The target was the type II toxin-antitoxin system RelE/ParE family toxin from Lentilactobacillus kefiri.

Target sequence: MEKYELLYTDSFANSLDTFISDWKKLKLSQKKIDQYVQKIFELVHSLEYFSDRFADVTDLYQFDQRTRRILIGRQYAIMYRVDQKSRRVYVGSLVSQTQMNFKF

Starting minibinder sequence: MSSEEASSSEANLKVMIRILRRMLNNAQEEVREAEEKKAGKEEVEDLMQFASYIMPLIERILPPFPGSEELQKLYKGVEEVIKTLDRMLKRFQ

Backbone model:
Amino acid sequence: MEKYELLYTDSFANSLDTFISDWKKLKLSQKKIDQYVQKIFELVHSLEYFSDRFADVTDLYQFDQRTRRILIGRQYAIMYRVDQKSRRVYVGSLVSQTQMNFKF
Amino acid sequence: MSSEEASSSEANLKVMIRILRRMLNNAQEEVREAEEKKAGKEEVEDLMQFASYIMPLIERILPPFPGSEELQKLYKGVEEVIKTLDRMLKRFQ
């Protein structure tokens, strides 16, 4: 089983920072926030070996490149792209599942 | 390693440092708040689990960049958070 290199984008970092801030403003417990962050990294790290595992959402969001989505419960999702030639996974935006206007 | 691959690795390192710094800052704030309100054992244990999770993330990226002062500072910062939480947990023994 081939291992892919994970590359975290500025979009991922920025969106994660925003969600953490928003969760604090919504007064989610720190335990819940920590669980979300841990789950996000567990799912992202699984892409090293299972990069084709999750749904292709290129047409759903009208992306110009093949884009896949990891669902996190019913509320959130992580976008990612696979470059098979270089064996790289680009981790994109963390979004809410109702959000339709975002960049990768 | 090609020039493009080396540049991509440096860009990934910068993004990971940014993420790790945010996580450490969050953990530090959480610990300070927990001390102020004299948080219960379960809450302190949850914080310890989260802070301890940060160490494997740093350890995944540190070996390729052993001279990174920023990663070393992050590692030491997490160690100090863990020490503080360990001290807080001892109050329940």

Every structure and binding outcome described here was predicted by computation, and none was measured.

The first step introduced Y53F in helix 2 of the binder, where Tyr53 rested against target Gln38 and Phe41. The modelled interface improved, and the variant became the baseline. Phe53 kept both partners, although binder Met23 lost contact with target Phe41 and binder Glu29 lost its salt bridge to target Lys24. The contacts did not explain the gain, but a ring without a hydroxyl may have been easier to bury.

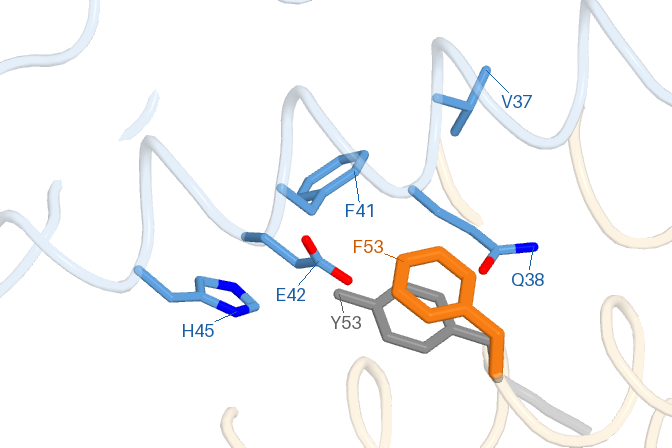
Y53F is shown near target Gln38 and Phe41, with the old side chain in gray, the new one in orange and target residues in blue. These views use one predicted model apiece and draw its polar contacts as dashes; only those that persist from model to model count as bonds in the text.

Step 2, F50T, replaced a helix 2 ring that lay against target Asp34. The variant was inferior by the score and was dropped. Thr50 still touched Asp34 and added a hydrogen bond to it, while binder Glu30 lost its bond to target Gln30. The new polar contact apparently could not replace the broad aromatic surface.

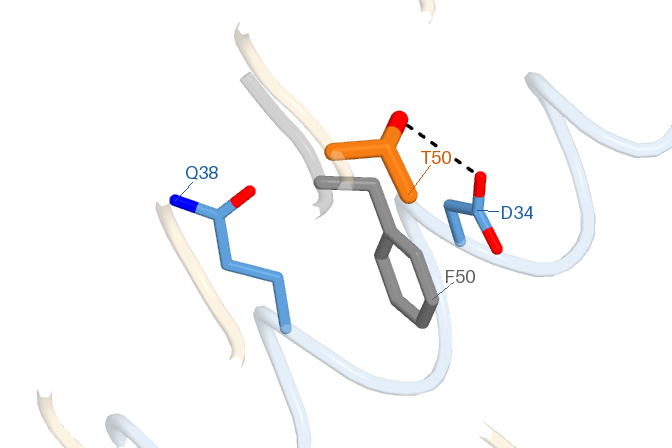
F50T is shown beside target Asp34 and Gln38.

In step 3, N26W changed a helix 1 asparagine that was hydrogen-bonded to target Lys24. The modelled interaction was essentially unchanged, so Asn26 stayed. Trp26 reached target Ile20, Lys24, Gln30 and Ile33, but the original hydrogen bond disappeared, as did that between binder Glu30 and target Gln30. Added packing may have offset the polar losses.

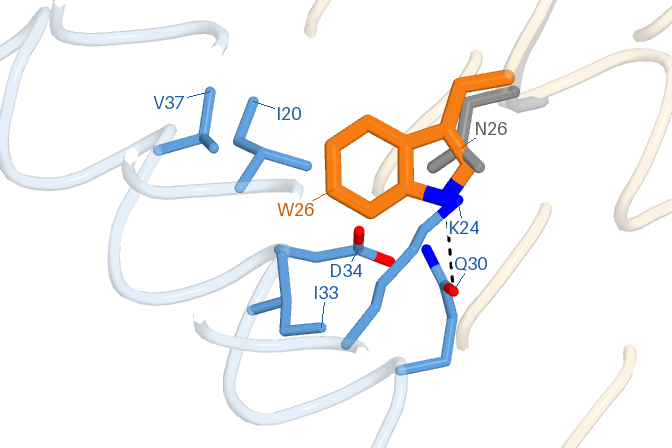
N26W appears among target Ile20, Lys24, Gln30 and Ile33.

Step 4 returned to binder Phe50, still against target Asp34, with F50L. The modelled interaction became weaker, and the baseline stood. Leu50 touched the same residue, so no lost partner explained the result. Together with the threonine variant, this suggested that the ring's size or flat shape mattered more than hydrophobicity alone.

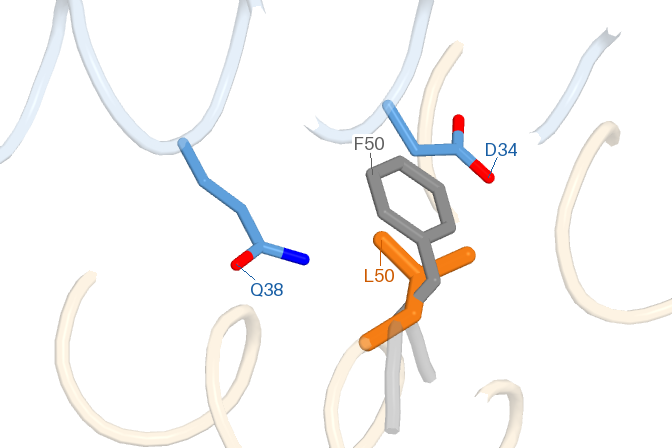
F50L is drawn with target Asp34 and Gln38.

Step 5 made E30H in helix 1, where Glu30 touched and hydrogen-bonded to target Gln30 while lying near target Asp34. This design was superior by the score and was carried forward. His30 preserved both interactions with Gln30, and binder Met23 regained contact with target Phe41. Removing repulsion between two neighboring carboxylates was the likely benefit.

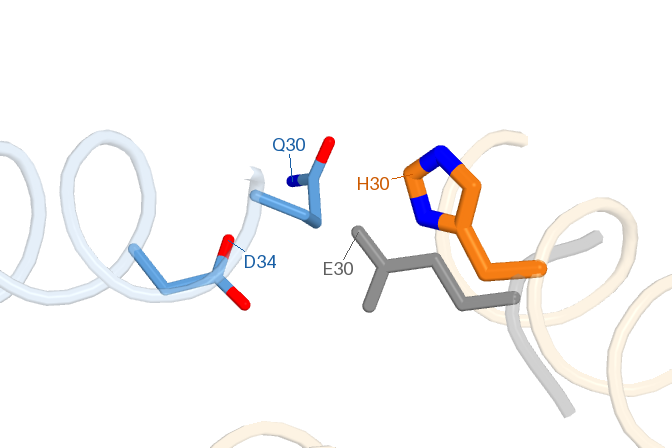
E30H is shown next to target Gln30 and Asp34.

The substitution in step 6, K37R, involved a helix 1 lysine with no persistent target contact. The score did not clearly separate the two designs, and Lys37 remained. Arg37 likewise found no lasting partner, consistent with a charge-preserving exchange away from the interface.

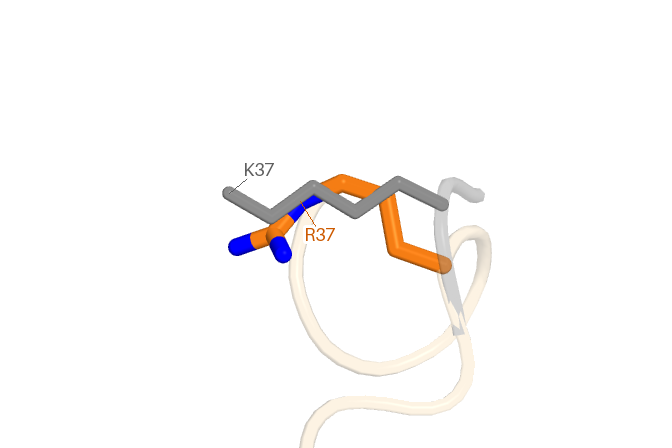
K37R is shown with no target residue near enough to draw.

In step 7, R18V replaced a helix 1 arginine that hydrogen-bonded to target Asn14. The modelled interface deteriorated, so the arginine was retained. Val18 made no stable contact, although binder Asn12 gained a hydrogen bond to the backbone of target Leu6. Reaching this polar part of the target probably required a long, polar side chain.

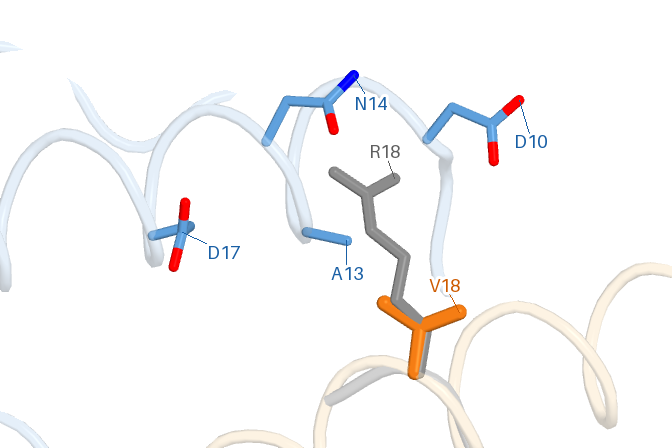
R18V appears with target Asp10, Ala13, Asn14 and Asp17.

Step 8 combined E5Y in helix 1 with R60K in helix 2. Binder Glu5 had only grazed target Arg88, whereas binder Arg60 touched and hydrogen-bonded to target His45 and formed a salt bridge with target Glu48. The pair was far inferior by the score and was discarded. Tyr5 just brushed target Tyr90, and Lys60 kept the packing and salt bridge but lacked the hydrogen bond. Elsewhere, binder Met23 lost target Phe41 and binder Asn26 bonded to target Lys24. Losing arginine's branched hydrogen-bonding group may have contributed, but neither substitution was tested alone.

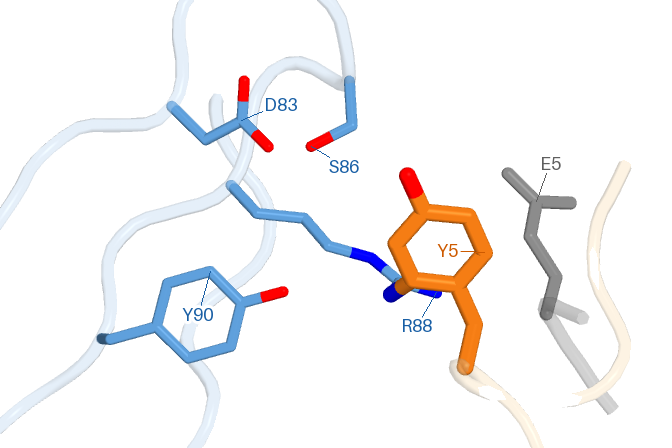
E5Y is drawn near target Arg88 and Tyr90.

Step 9 paired A6R with S9K, at two helix 1 positions that lacked regular target partners. The modelled interaction grew stronger, and both substitutions entered the baseline. Arg6 remained unengaged, while Lys9 formed a salt bridge with Glu5 on a target strand and binder Gln49 gained a hydrogen bond to target Gln38. The new charge pair was a plausible cause, although the two substitutions were not separated.

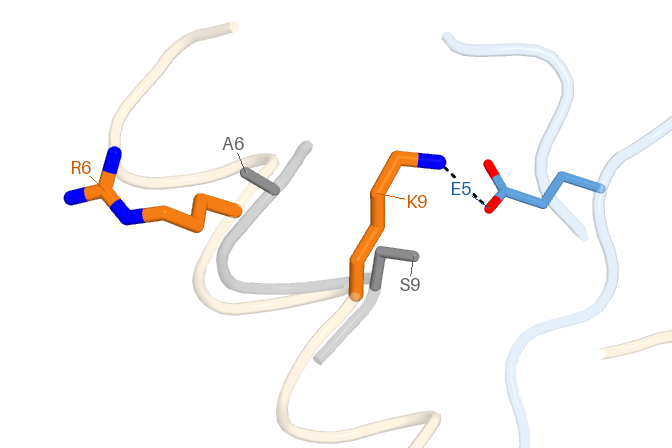
S9K and A6R are shown with target Glu5.

Step 10 tested N26L, with binder Asn26 by then in only marginal contact with target Lys24. The modelled interface neither improved nor deteriorated appreciably, leaving the baseline in place. Leu26 met target Ile20 and Ile33, and binder Arg22 and Met23 gained contacts, but binder Gln49 lost its bond to target Gln38. As with tryptophan, extra hydrophobic contact here seemed to bring no net benefit.

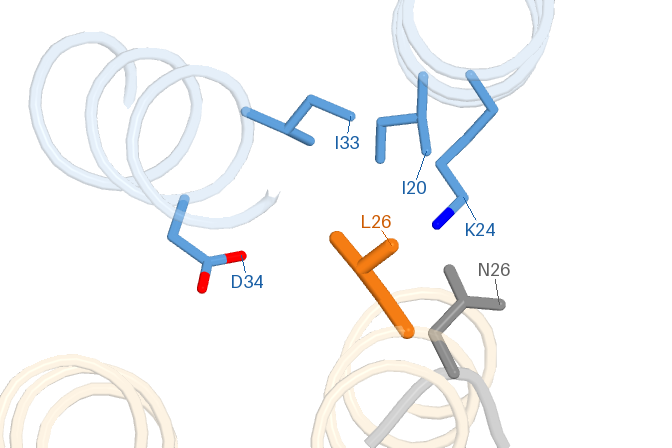
N26L appears beside target Ile20, Lys24 and Ile33.

In step 11, I19R and M23R were made together in helix 1, where Ile19 sat against target Phe12 and Ala13, and Met23 against target Phe41. The modelled interaction became much weaker, and neither was kept. The variant could not be placed reliably on the target, so its contacts were unknown. Burying two charges on a nonpolar patch was probably costly, though the share of each was unresolved.

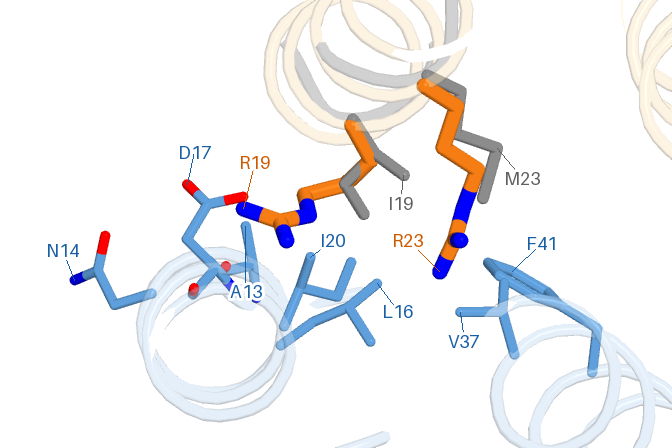
I19R and M23R are shown near target Ala13, Leu16 and Phe41, with the variant overlaid on the earlier design's pose.

Step 12 changed binder Ile19 alone, with I19F at its contact with target Phe12 and Ala13. The modelled interface deteriorated sharply, and isoleucine stayed. Phe19 touched target Leu16 instead, while binder Val15, Met23 and Gln49 lost their respective links to target Thr9, Phe41 and Gln38. The ring was probably too bulky for the site and disturbed its neighbors.

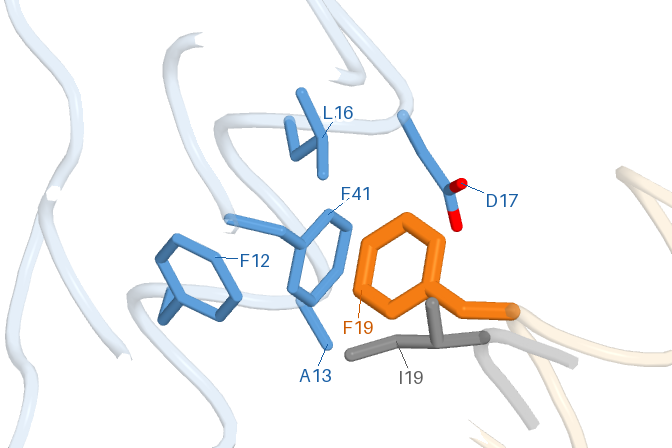
I19F is drawn among target Phe12, Ala13, Leu16 and Phe41.

One helical turn away, step 13 applied V15L to a valine nestled against target Tyr8 and Thr9. By the score, the result was far inferior and was set aside. Leu15 lost Tyr8 and contacted target Thr9, Asp10 and Ala13. Some packing appeared elsewhere, but binder Gln49 and Phe50 both lost interactions with target Gln38. The longer side chain may have shifted how the binder sat.

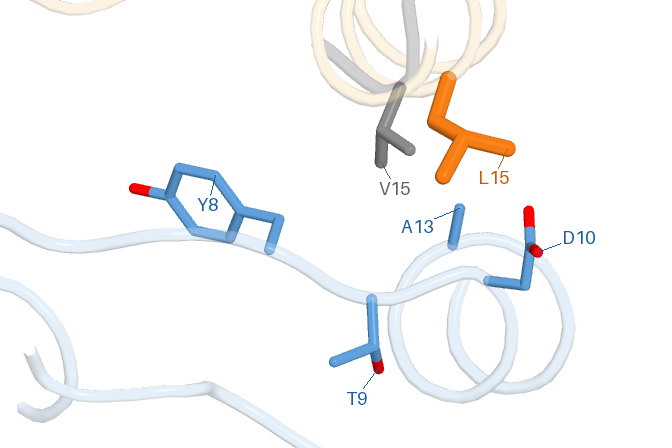
V15L is shown against target Tyr8, Thr9, Asp10 and Ala13.

Step 14 introduced S8I in helix 1, where Ser8 only skimmed target Arg88. The modelled interface improved, giving a new baseline. Ile8 lay against target Leu7 and Arg88, with no contacts lost elsewhere. The larger nonpolar side chain probably covered strand surface that serine had left open.

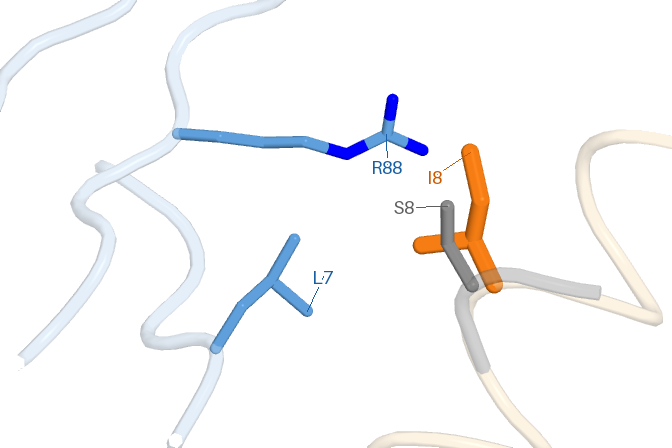
S8I appears next to target Leu7 and Arg88.

In step 15, N12L replaced a helix 1 asparagine that touched target Leu7 and hydrogen-bonded to the backbone of target Leu6 and Tyr8. The modelled interaction weakened greatly, so Asn12 was retained. Leu12 contacted Leu7 and Tyr8 without those bonds, and binder Ile8, Arg18 and Gln49 each lost an interaction. The amide had likely anchored the helix to the strand in a way leucine could not.

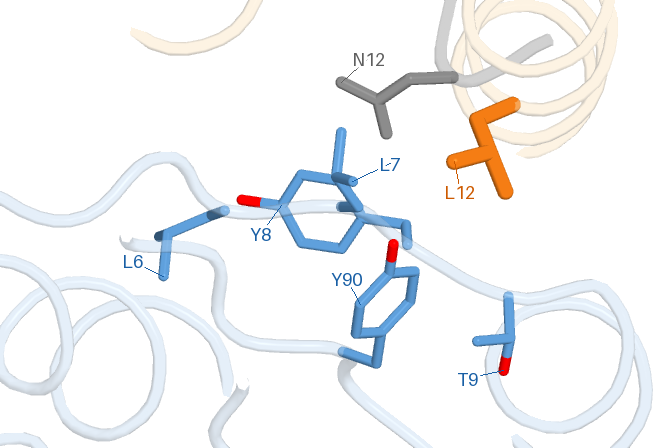
N12L is drawn along target Leu6, Leu7, Tyr8 and Thr9.

Step 16 made L57W in helix 2, where Leu57 leaned on target Phe41. The variant proved markedly inferior by the score and was not adopted. Trp57 spread across target Tyr8, Phe41 and His45, but binder Gln49 and Phe50 lost their links to target Gln38, and binder Arg22 approached the similarly charged target Lys24. Accommodating the large ring may have displaced the surrounding interface.

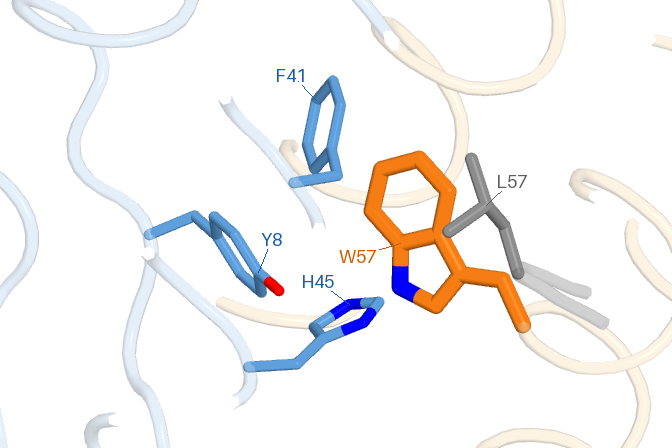
L57W is shown with target Tyr8, Phe41 and His45.

Step 17, F53M, exchanged the binder ring that rested on target Gln38 and Phe41. The modelled interaction got weaker, and Phe53 stayed. Met53 kept only Gln38, and binder Asn12 lost its bond to the backbone of target Leu6. Since tyrosine and phenylalanine had both reached Phe41, contact between aromatic rings probably helped here.

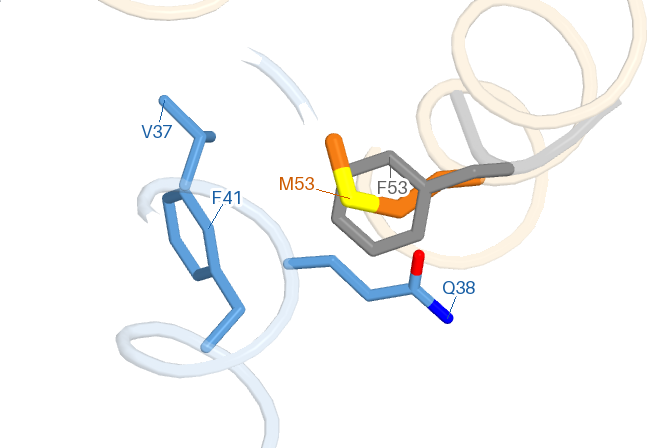
F53M appears beside target Val37, Gln38 and Phe41.

The best design overall carried A6R, S8I, S9K, E30H and Y53F. It was far superior to the starting design by the score, and its interface was predicted with confidence.

Final sequence: MSSEERSIKEANLKVMIRILRRMLNNAQEHVREAEEKKAGKEEVEDLMQFASFIMPLIERILPPFPGSEELQKLYKGVEEVIKTLDRMLKRFQ

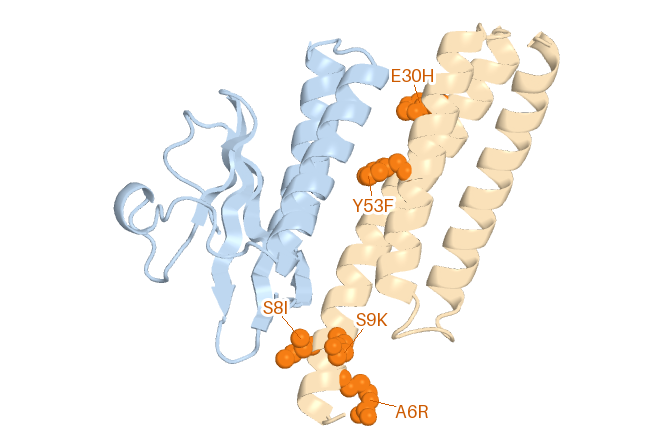
The final complex is shown with the target in pale blue, the binder in pale orange and side chains that differ from the start as orange spheres.

On binder helix 1, the predictions favored nonpolar Ile8 against target Leu7 and Arg88, an amide at position 12 to bond with the target's strand backbone, and compact, branched Val15 and Ile19 against target Tyr8, Thr9, Phe12 and Ala13. They also favored long, polar Arg18 near target Asn14 and Asp17, and possibly a positive charge at position 9 facing target Glu5. On helix 2, they preferred phenylalanine at positions 50 and 53 and leucine at 57, covering the target helix from Asp34 to Phe41. Binder Met23 and Arg60 also made contacts but were never varied alone, while substitutions at 26 and 37 made little difference. The predictions argued against an acid at position 30 near target Asp34, arginines together at 19 and 23, nonpolar replacements at 12 or 18, loss of the rings at 50 or 53, and added bulk at 15, 19 or 57.